A tryptophan on one of the target's helices marks this site, with a leucine beside it and a glutamate and several arginines nearby. The target is a DUF1508 domain-containing protein from Pedobacter, and the binder is an 87-residue minibinder with three helices.

Target sequence: MAKFQIIKDLDNKFHFNLKLKSGDIVLHSADKTAAKISCEKQVELVRANSQFAQRFSRQTDEQGSFFILKDADNQVLARSGYYEYWLDMERSIAAVRSHTHDAEVDDLTTAAKAAALDLVAE

Starting binder: PTQREKEDVEELFEIYFDEWADSYVANGGMSEDDALEAAKDTAKEMISEKYSMSDAFFESLYEKFKPIMRERERERERERERERENQ

Backbone model:
Amino acid sequence: MAKFQIIKDLDNKFHFNLKLKSGDIVLHSADKTAAKISCEKQVELVRANSQFAQRFSRQTDEQGSFFILKDADNQVLARSGYYEYWLDMERSIAAVRSHTHDAEVDDLTTAAKAAALDLVAE
Amino acid sequence: PTQREKEDVEELFEIYFDEWADSYVANGGMSEDDALEAAKDTAKEMISEKYSMSDAFFESLYEKFKPIMRERERERERERERERENQ
């Protein structure tokens, strides 16, 4: 089962990725947010907009190929990492489209805090 | 075309066909049959930018995947109906 992972970085900003069952990360939030609720809302926008084939924009630059997911107003919601092979990028777009509707949210900010507390207690 | 190229094209065709069939139904207001035909044409166009395959090969892929896509689209429509009912 694919999962959205919500992560808090060292700057206390929130972002997400989409991680497939394989462990591959195929999507990253376009921007970090100051509040977790804003990041959660971005995840919901990704679910809704990934249902539309035309909202995926395929890009190529000197580093390789990547894709961007946009909303109806062409605002960037999320992006991929770089792919050497076009087919791998297309497989990732297909995975995003097939998994985002049902992917659960894994809130790593809570899990990381709990794990940190366990280490101190022991 | 090599066997590897045919396998890559088959996978791309399924990917594009699925993406565009759903888009044409959900966003284009097309009947299922029209959407599948349009999605075949879109997938063929996108693949032909990178690969050289015969029309017969694309038609064989279309016939292979058409029943699968009909079932996927029916499931997506059931999901959309459930979501509308829950709003």

Every structure and every verdict on binding here comes from prediction, not measurement.

At the start, binder helix 1 supplies most of the interface. Its D8, E11, L12 and I15 cover the target's L87, E90, R91 and A94, while its Y16 hydrogen-bonds to target W86 and E90. Binder E19 and D22 form salt bridges with target R58 and R97 respectively, and binder W20, S23 and N27 meet the target stretch from F52 to Q54. From helix 2, binder K50 leans on target W86.

## Mutant 1: L12→V

With L12→V in helix 1, predicted binding is about the same. The valine keeps the leucine's contacts with target L87 and E90 and also touches W86. Binder D8 and Y51 gain contacts with target Y85 and W86 respectively, but binder I15 leaves target E90 and binder Y16 loses its hydrogen bond to the tryptophan. These shifts may cancel, and the starting design stays.

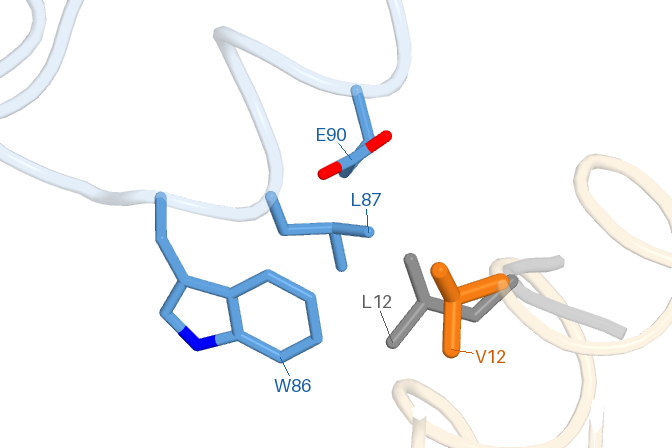
L12→V beside target W86, L87 and E90, with the old side chain gray, the new one orange and target residues blue. Only one of the repeated predictions is pictured each time, with dashes for its possible hydrogen bonds; only those that persist from model to model count as bonds in the text.

## Mutant 2: E19→M + K50→M

E19→M + K50→M is predicted to bind better and becomes the best design so far. Binder E19 pairs with target R58 but also sits near the like charge of E90. Methionine gives up that salt bridge, packs against target A53, I93 and R97, and has a backbone hydrogen bond to R97. Binder position 50 touches target W86 either way. Trading repulsion for nonpolar packing is a plausible explanation, though neither mutation is tested alone.

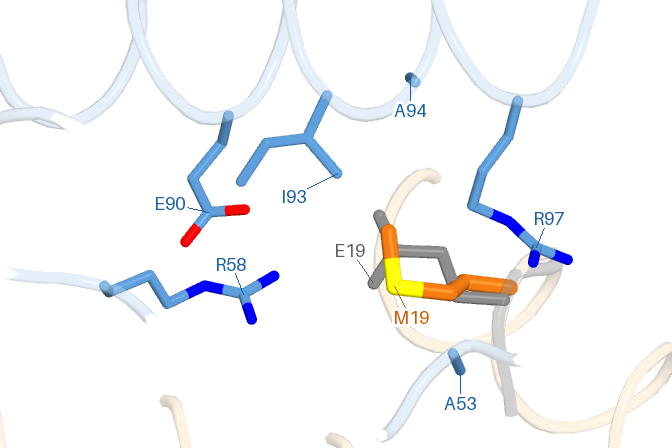
E19→M among target A53, R58, E90, I93, A94 and R97.

## Mutant 3: Y16→L

Y16→L makes the modelled interaction stronger and is carried forward. The tyrosine's hydrogen bonds to target W86 and E90 go, and leucine simply packs against both. Binder L12 and Y51 now reach target W86 too, and binder M46 meets target R58. The smaller side chain seems to let its neighbors close around the tryptophan, which may be worth more than the hydrogen bonds.

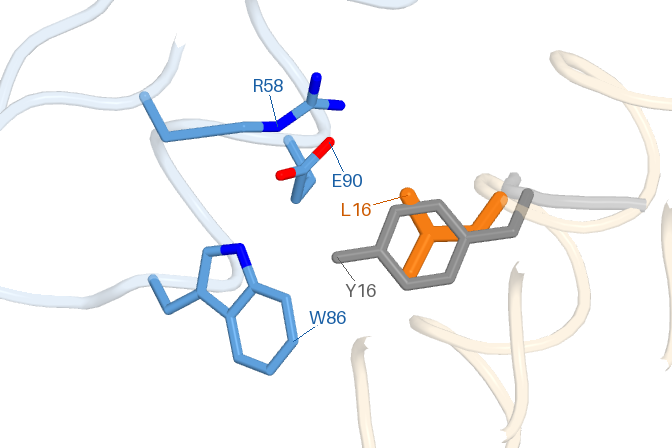
Y16→L with target R58, W86 and E90.

## Mutant 4: D8→N + M19→R

D8→N + M19→R is computed to be strongly unfavorable. The binder can no longer be placed reliably, so only the old contacts guide us. Binder D8 merely grazes target L87, whereas M19 lies against target A53, I93 and R97. An arginine there would bring positive charge near target R58 and R97, making it the likelier culprit.

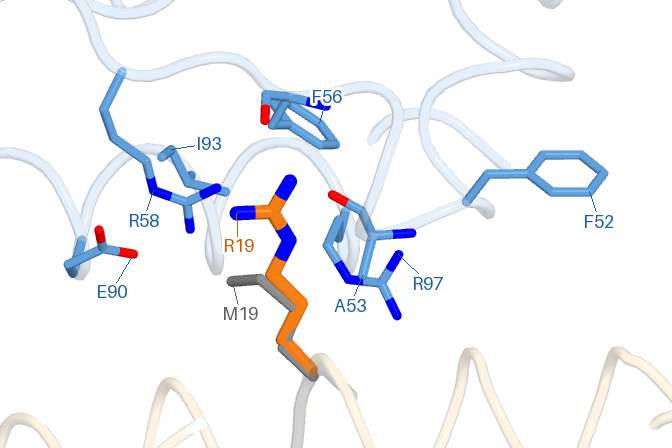
M19→R laid onto the earlier pose, with target F52, A53, F56, R58, E90, I93 and R97.

## Mutant 5: L16→K + M50→H

L16→K + M50→H is predicted to bind far more weakly, and its modelled complex is too uncertain to read. Both original residues rest on target W86, with binder L16 also against target E90. Lysine might in principle pair with that glutamate, but making both positions more polar probably spoils the packing around the indole ring.

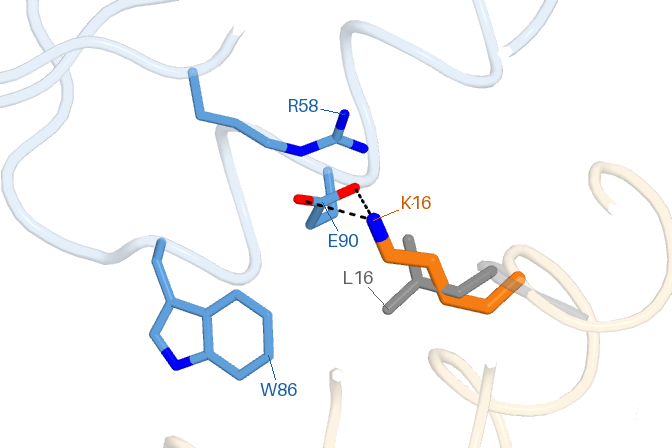
L16→K near target R58, W86 and E90.

## Mutant 6: A21→F

A21→F is computed to be favorable and joins the best design so far. Neither alanine nor phenylalanine at this helix 1 position makes a lasting contact with the target, so the contacts do not explain the gain. An effect on the binder's own packing is possible.

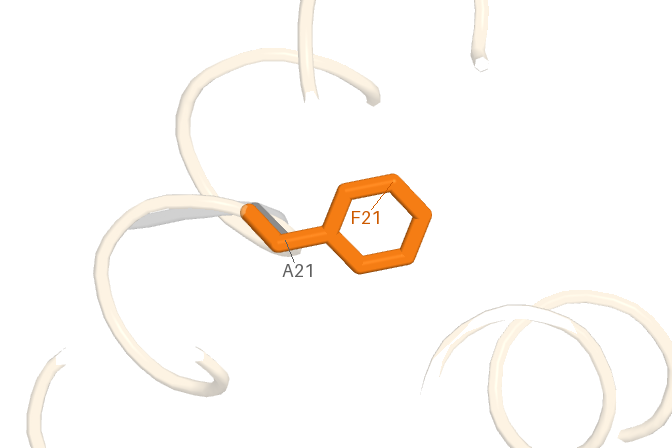
A21→F, with no target residue close enough to draw.

## Mutant 7: E11→S + N27→V

E11→S + N27→V leaves the modelled interaction essentially unchanged and is not kept. Serine still touches target L87 but loses the salt bridge to R91. Valine replaces a hydrogen bond to the target's Q51 backbone with packing on Q51, and stays against F52. Neither polar interaction looks indispensable, although one mutation could be offsetting the other.

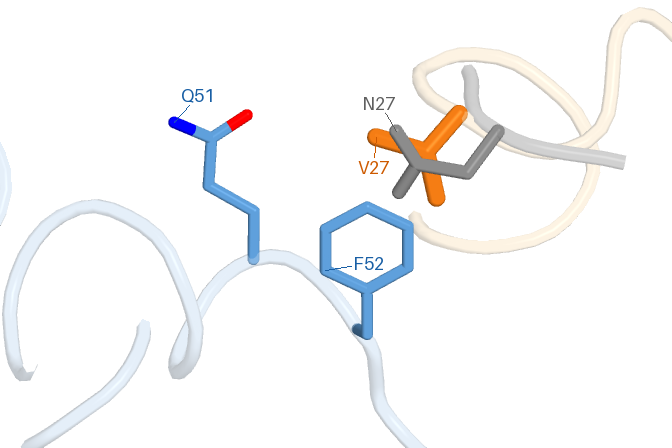
N27→V next to target Q51 and F52.

## Mutant 8: I15→H + D22→Y

With I15→H + D22→Y, the design is predicted to bind much worse, and no dependable arrangement of the two chains emerges. Binder I15 normally lies across target E90 and R91, and binder D22 pairs with target R97. Histidine may fit the isoleucine's place poorly, and tyrosine cannot supply the aspartate's charge. Either could be responsible.

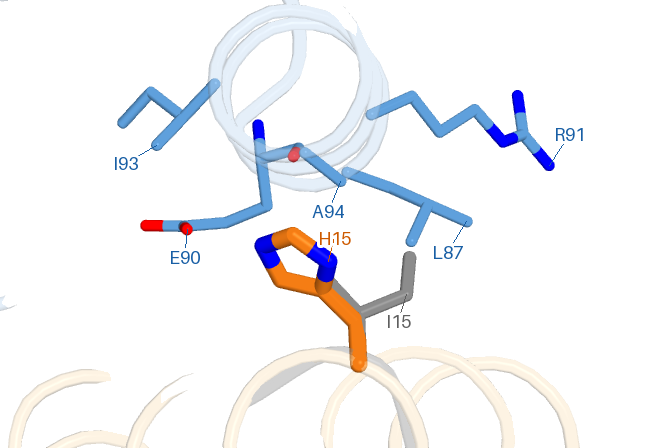
I15→H overlaid on the earlier pose, with target L87, E90, R91, I93 and A94.

## Mutant 9: E11→R + L12→Y

The modelled interaction for E11→R + L12→Y gets far weaker, leaving the binder's position unresolved. Arginine would face target R91 with a like charge where there had been a salt bridge. Tyrosine would have to fit a large ring into the leucine's space by target W86, L87 and E90. Repulsion and crowding are both plausible.

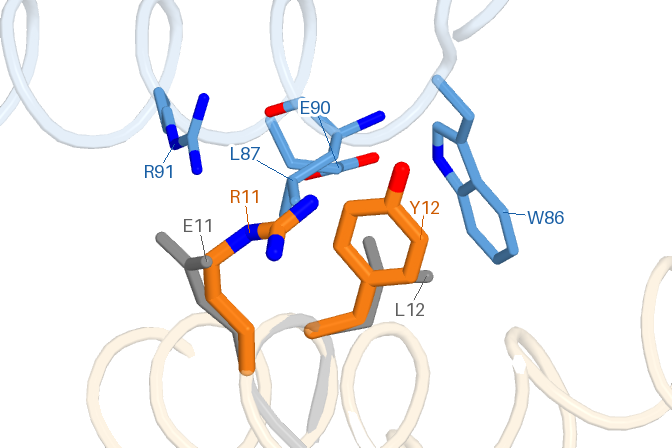
L12→Y + E11→R laid onto the earlier pose, with target W86, L87, E90 and R91.

## Mutant 10: G28→K

G28→K is computed to be highly unfavorable, with no trustworthy placement of the binder. The glycine has no persistent target contact, so lost contacts are no explanation. Glycine can adopt backbone angles that other residues resist, and perhaps this part of helix 1 needs that freedom.

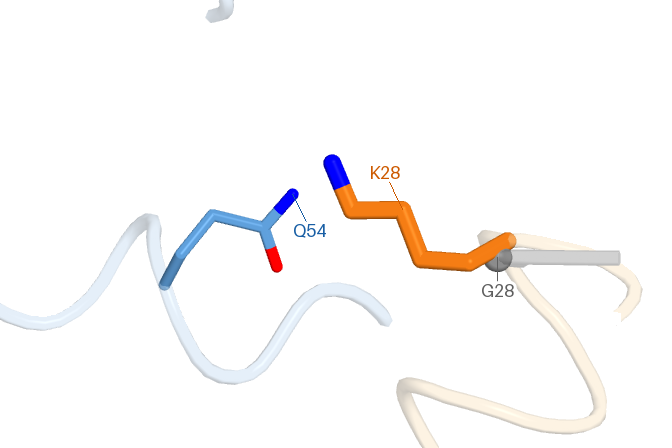
G28→K superimposed on the earlier pose, near target Q54.

## Mutant 11: W20→Y + M46→H

W20→Y + M46→H is predicted to bind far worse. Binder W20 covers target A53 and Q54; tyrosine keeps A53, loses Q54 and hydrogen-bonds to target R58. On helix 2, histidine only brushes the R58 that methionine packed against, and binder Y51 comes away from target W86. The new hydrogen bond apparently fails to repay the lost packing.

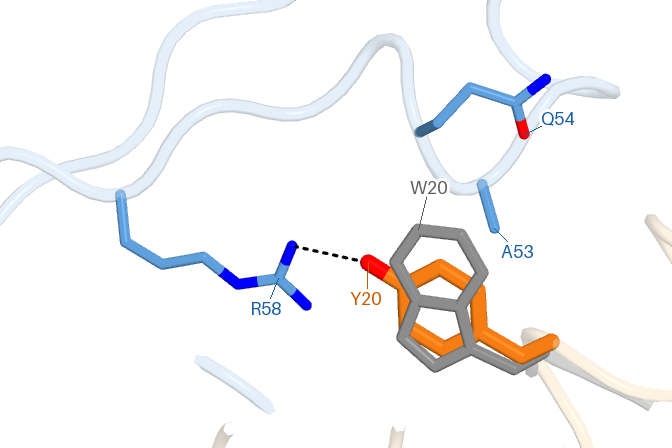
W20→Y with target A53, Q54 and R58.

## Mutant 12: N86→D

Binder N86→D is computed to be about neutral and is not retained. This position lies at the far end of helix 3, where neither side chain holds a contact with the target, so the added charge presumably has little to act on.

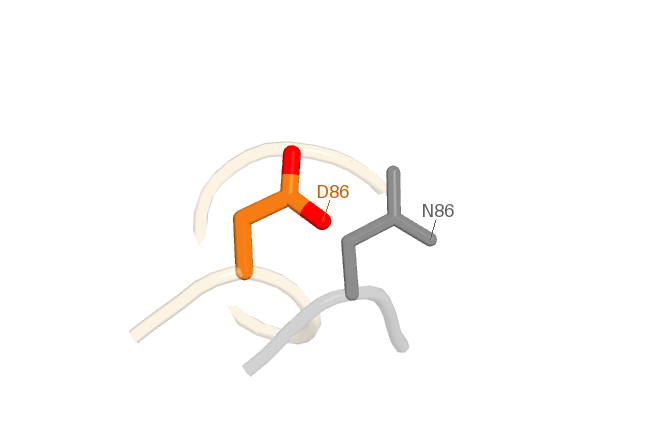
Binder N86→D, with no target residue near enough to show.

## Mutant 13: E11→G + Y51→E

E11→G + Y51→E makes the modelled interaction much weaker, and the docking becomes uncertain. Glycine removes the side chain that meets target L87 and R91 and may loosen helix 1. In the binder's loop, glutamate puts a charge where an aromatic ring lay against target W86. The two effects cannot be separated here.

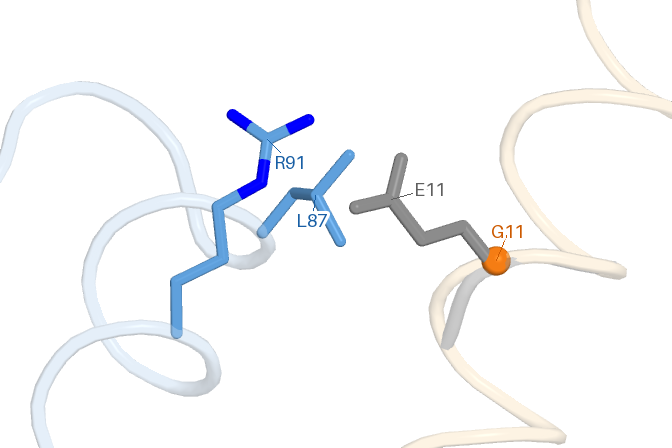
E11→G laid onto the earlier pose, beside target L87 and R91.

## Mutant 14: E11→D

E11→D is predicted to bind far more weakly, with no reliable model of the complex. Aspartate keeps the charge but has less reach toward target L87 and R91. A lost salt bridge is an incomplete explanation, since serine was tolerated here alongside N27→V. Perhaps a carboxylate held so near the backbone suits neither the helix nor the facing leucine.

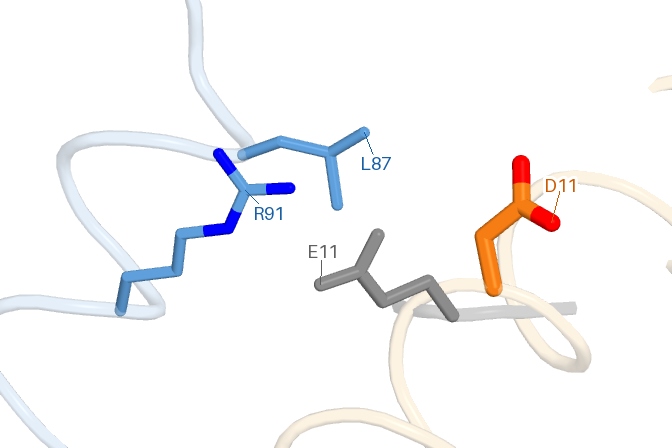
E11→D beside target L87 and R91.

## Mutant 15: L16→Y + M19→E

L16→Y + M19→E, which restores two starting residues, is computed to be strongly unfavorable. The hydrogen bonds to target W86 and E90 return, as do the salt bridge to R58 and the like-charge approach to E90. Meanwhile binder L12, I15 and M46 lose their packing on target W86, R91 and R58 respectively. This supports the idea that the middle of the site prefers close nonpolar packing.

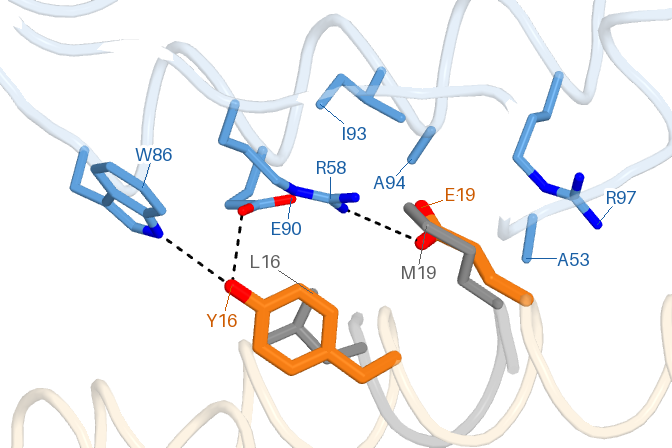
M19→E + L16→Y among target A53, R58, W86, E90, I93, A94 and R97.

## Mutant 16: S23→D + M50→R

S23→D + M50→R is predicted to bind more tightly, and both mutations enter the best design so far. Aspartate, like serine, touches target A53 and hydrogen-bonds to its backbone. Arginine stays on target W86, where binder I47 now joins it. A cation–π interaction with the indole could help, as could a charged hydrogen-bond acceptor at binder position 23, but neither mutation can take sole credit.

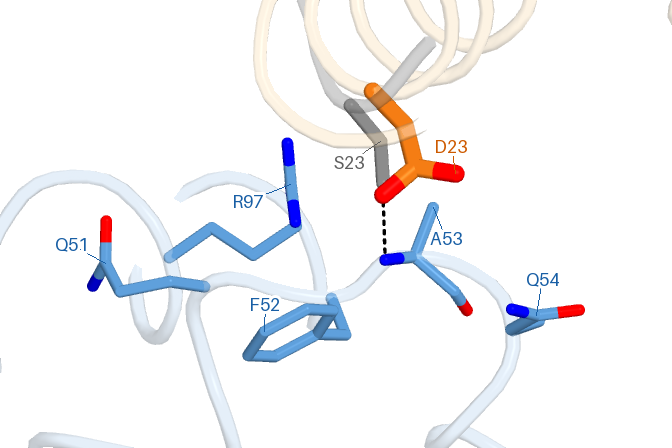
S23→D with target Q51, F52, A53, Q54 and R97.

## Mutant 17: L12→P + I47→T

With L12→P + I47→T, the modelled interaction gets much weaker. Proline still touches target W86 and L87, but both it and binder L16 lose contact with target E90. Threonine scarcely reaches target W86. Proline probably distorts helix 1, while the smaller, more polar threonine thins the cover over the tryptophan.

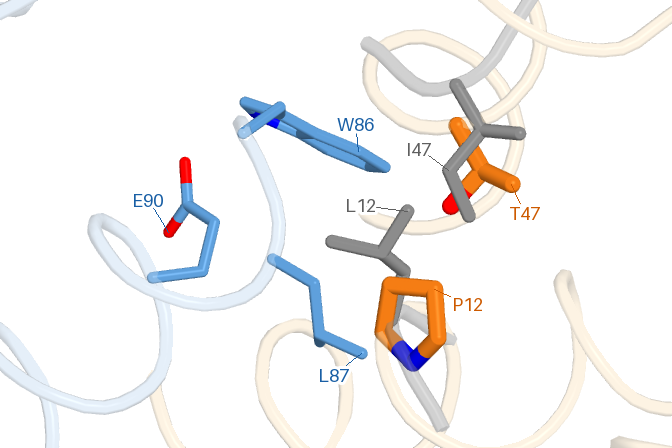
L12→P + I47→T around target W86, L87 and E90.

## Mutant 18: L12→I + D23→M

L12→I + D23→M is predicted to bind much worse. Binder positions 12 and 16 again come off target E90. Methionine lies against target A53 and Q54 but loses the hydrogen bond to the A53 backbone, and binder N27 loses its own to target Q51. Valine, also β-branched, was tolerated at binder position 12 in the starting design, so suspicion leans toward the missing hydrogen bonds.

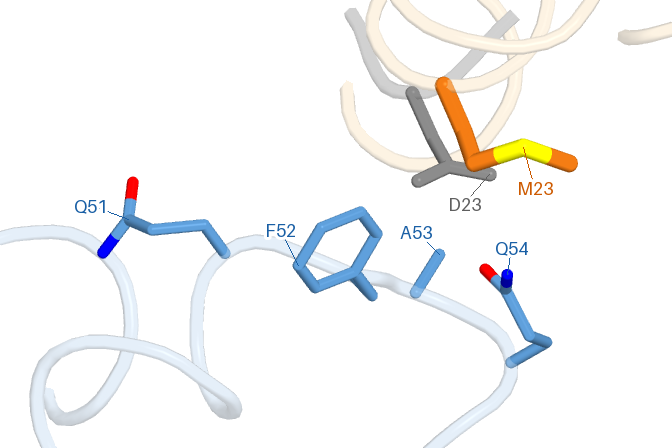
D23→M with target Q51, F52, A53 and Q54.

## Mutant 19: M19→F

M19→F is computed to be unfavorable, so methionine stays. The ring keeps the contacts with target A53, I93 and R97 and adds F56, but binder I47 loses touch with target W86. A rigid, bulkier side chain may shift the binder enough to trade packing in one place for packing in another.

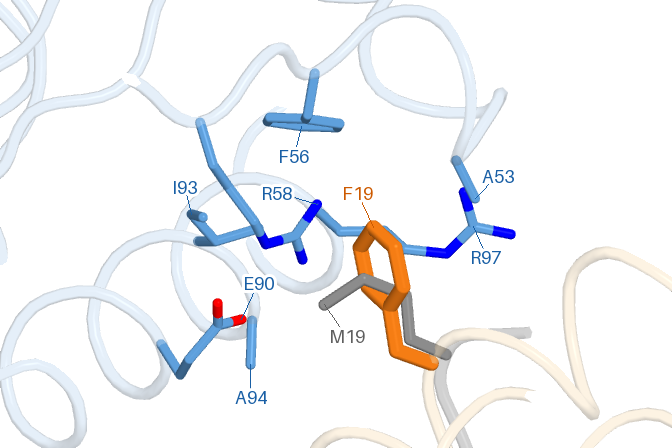
M19→F among target A53, F56, R58, E90, I93, A94 and R97.

## What the target asks of a binder

The best design overall is mutant 16, carrying Y16→L + E19→M + A21→F + S23→D + K50→R relative to the start. It is predicted to bind far better than the starting design, and its interface is modelled with confidence.

Final binder: PTQREKEDVEELFEILFDMWFDDYVANGGMSEDDALEAAKDTAKEMISERYSMSDAFFESLYEKFKPIMRERERERERERERERENQ

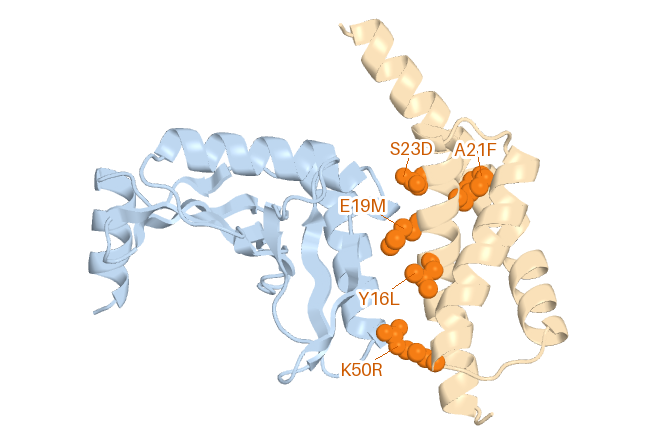
The final complex, with the target pale blue, the binder pale orange and side chains that differ from the start as orange spheres.

The predictions favor a binder that surrounds target W86, here with L12 and L16 from helix 1, I47 and R50 from helix 2, and the loop residue Y51. At binder position 16 they prefer leucine to a hydrogen-bonding tyrosine. At position 19 they prefer flexible, uncharged methionine against target A53, I93 and R97. Binder I15, W20 and M46 extend this packing, and F21 is favored for reasons the contacts do not reveal.

Around that center, the favored design has a short hydrogen-bonding side chain at binder position 23 for the target's A53 backbone, and its E11 and D22 pair with target R91 and R97. The E11 salt bridge and binder N27's hydrogen bond appear replaceable, at least together.

The predictions disfavor aspartate at binder position 11, phenylalanine at 19 and lysine in place of G28. On the less direct evidence of paired mutations, they also argue against charges at 16, 19 or 51, proline or tyrosine at 12, and swapping the packing residues at 15, 20, 46 and 47 for more polar ones.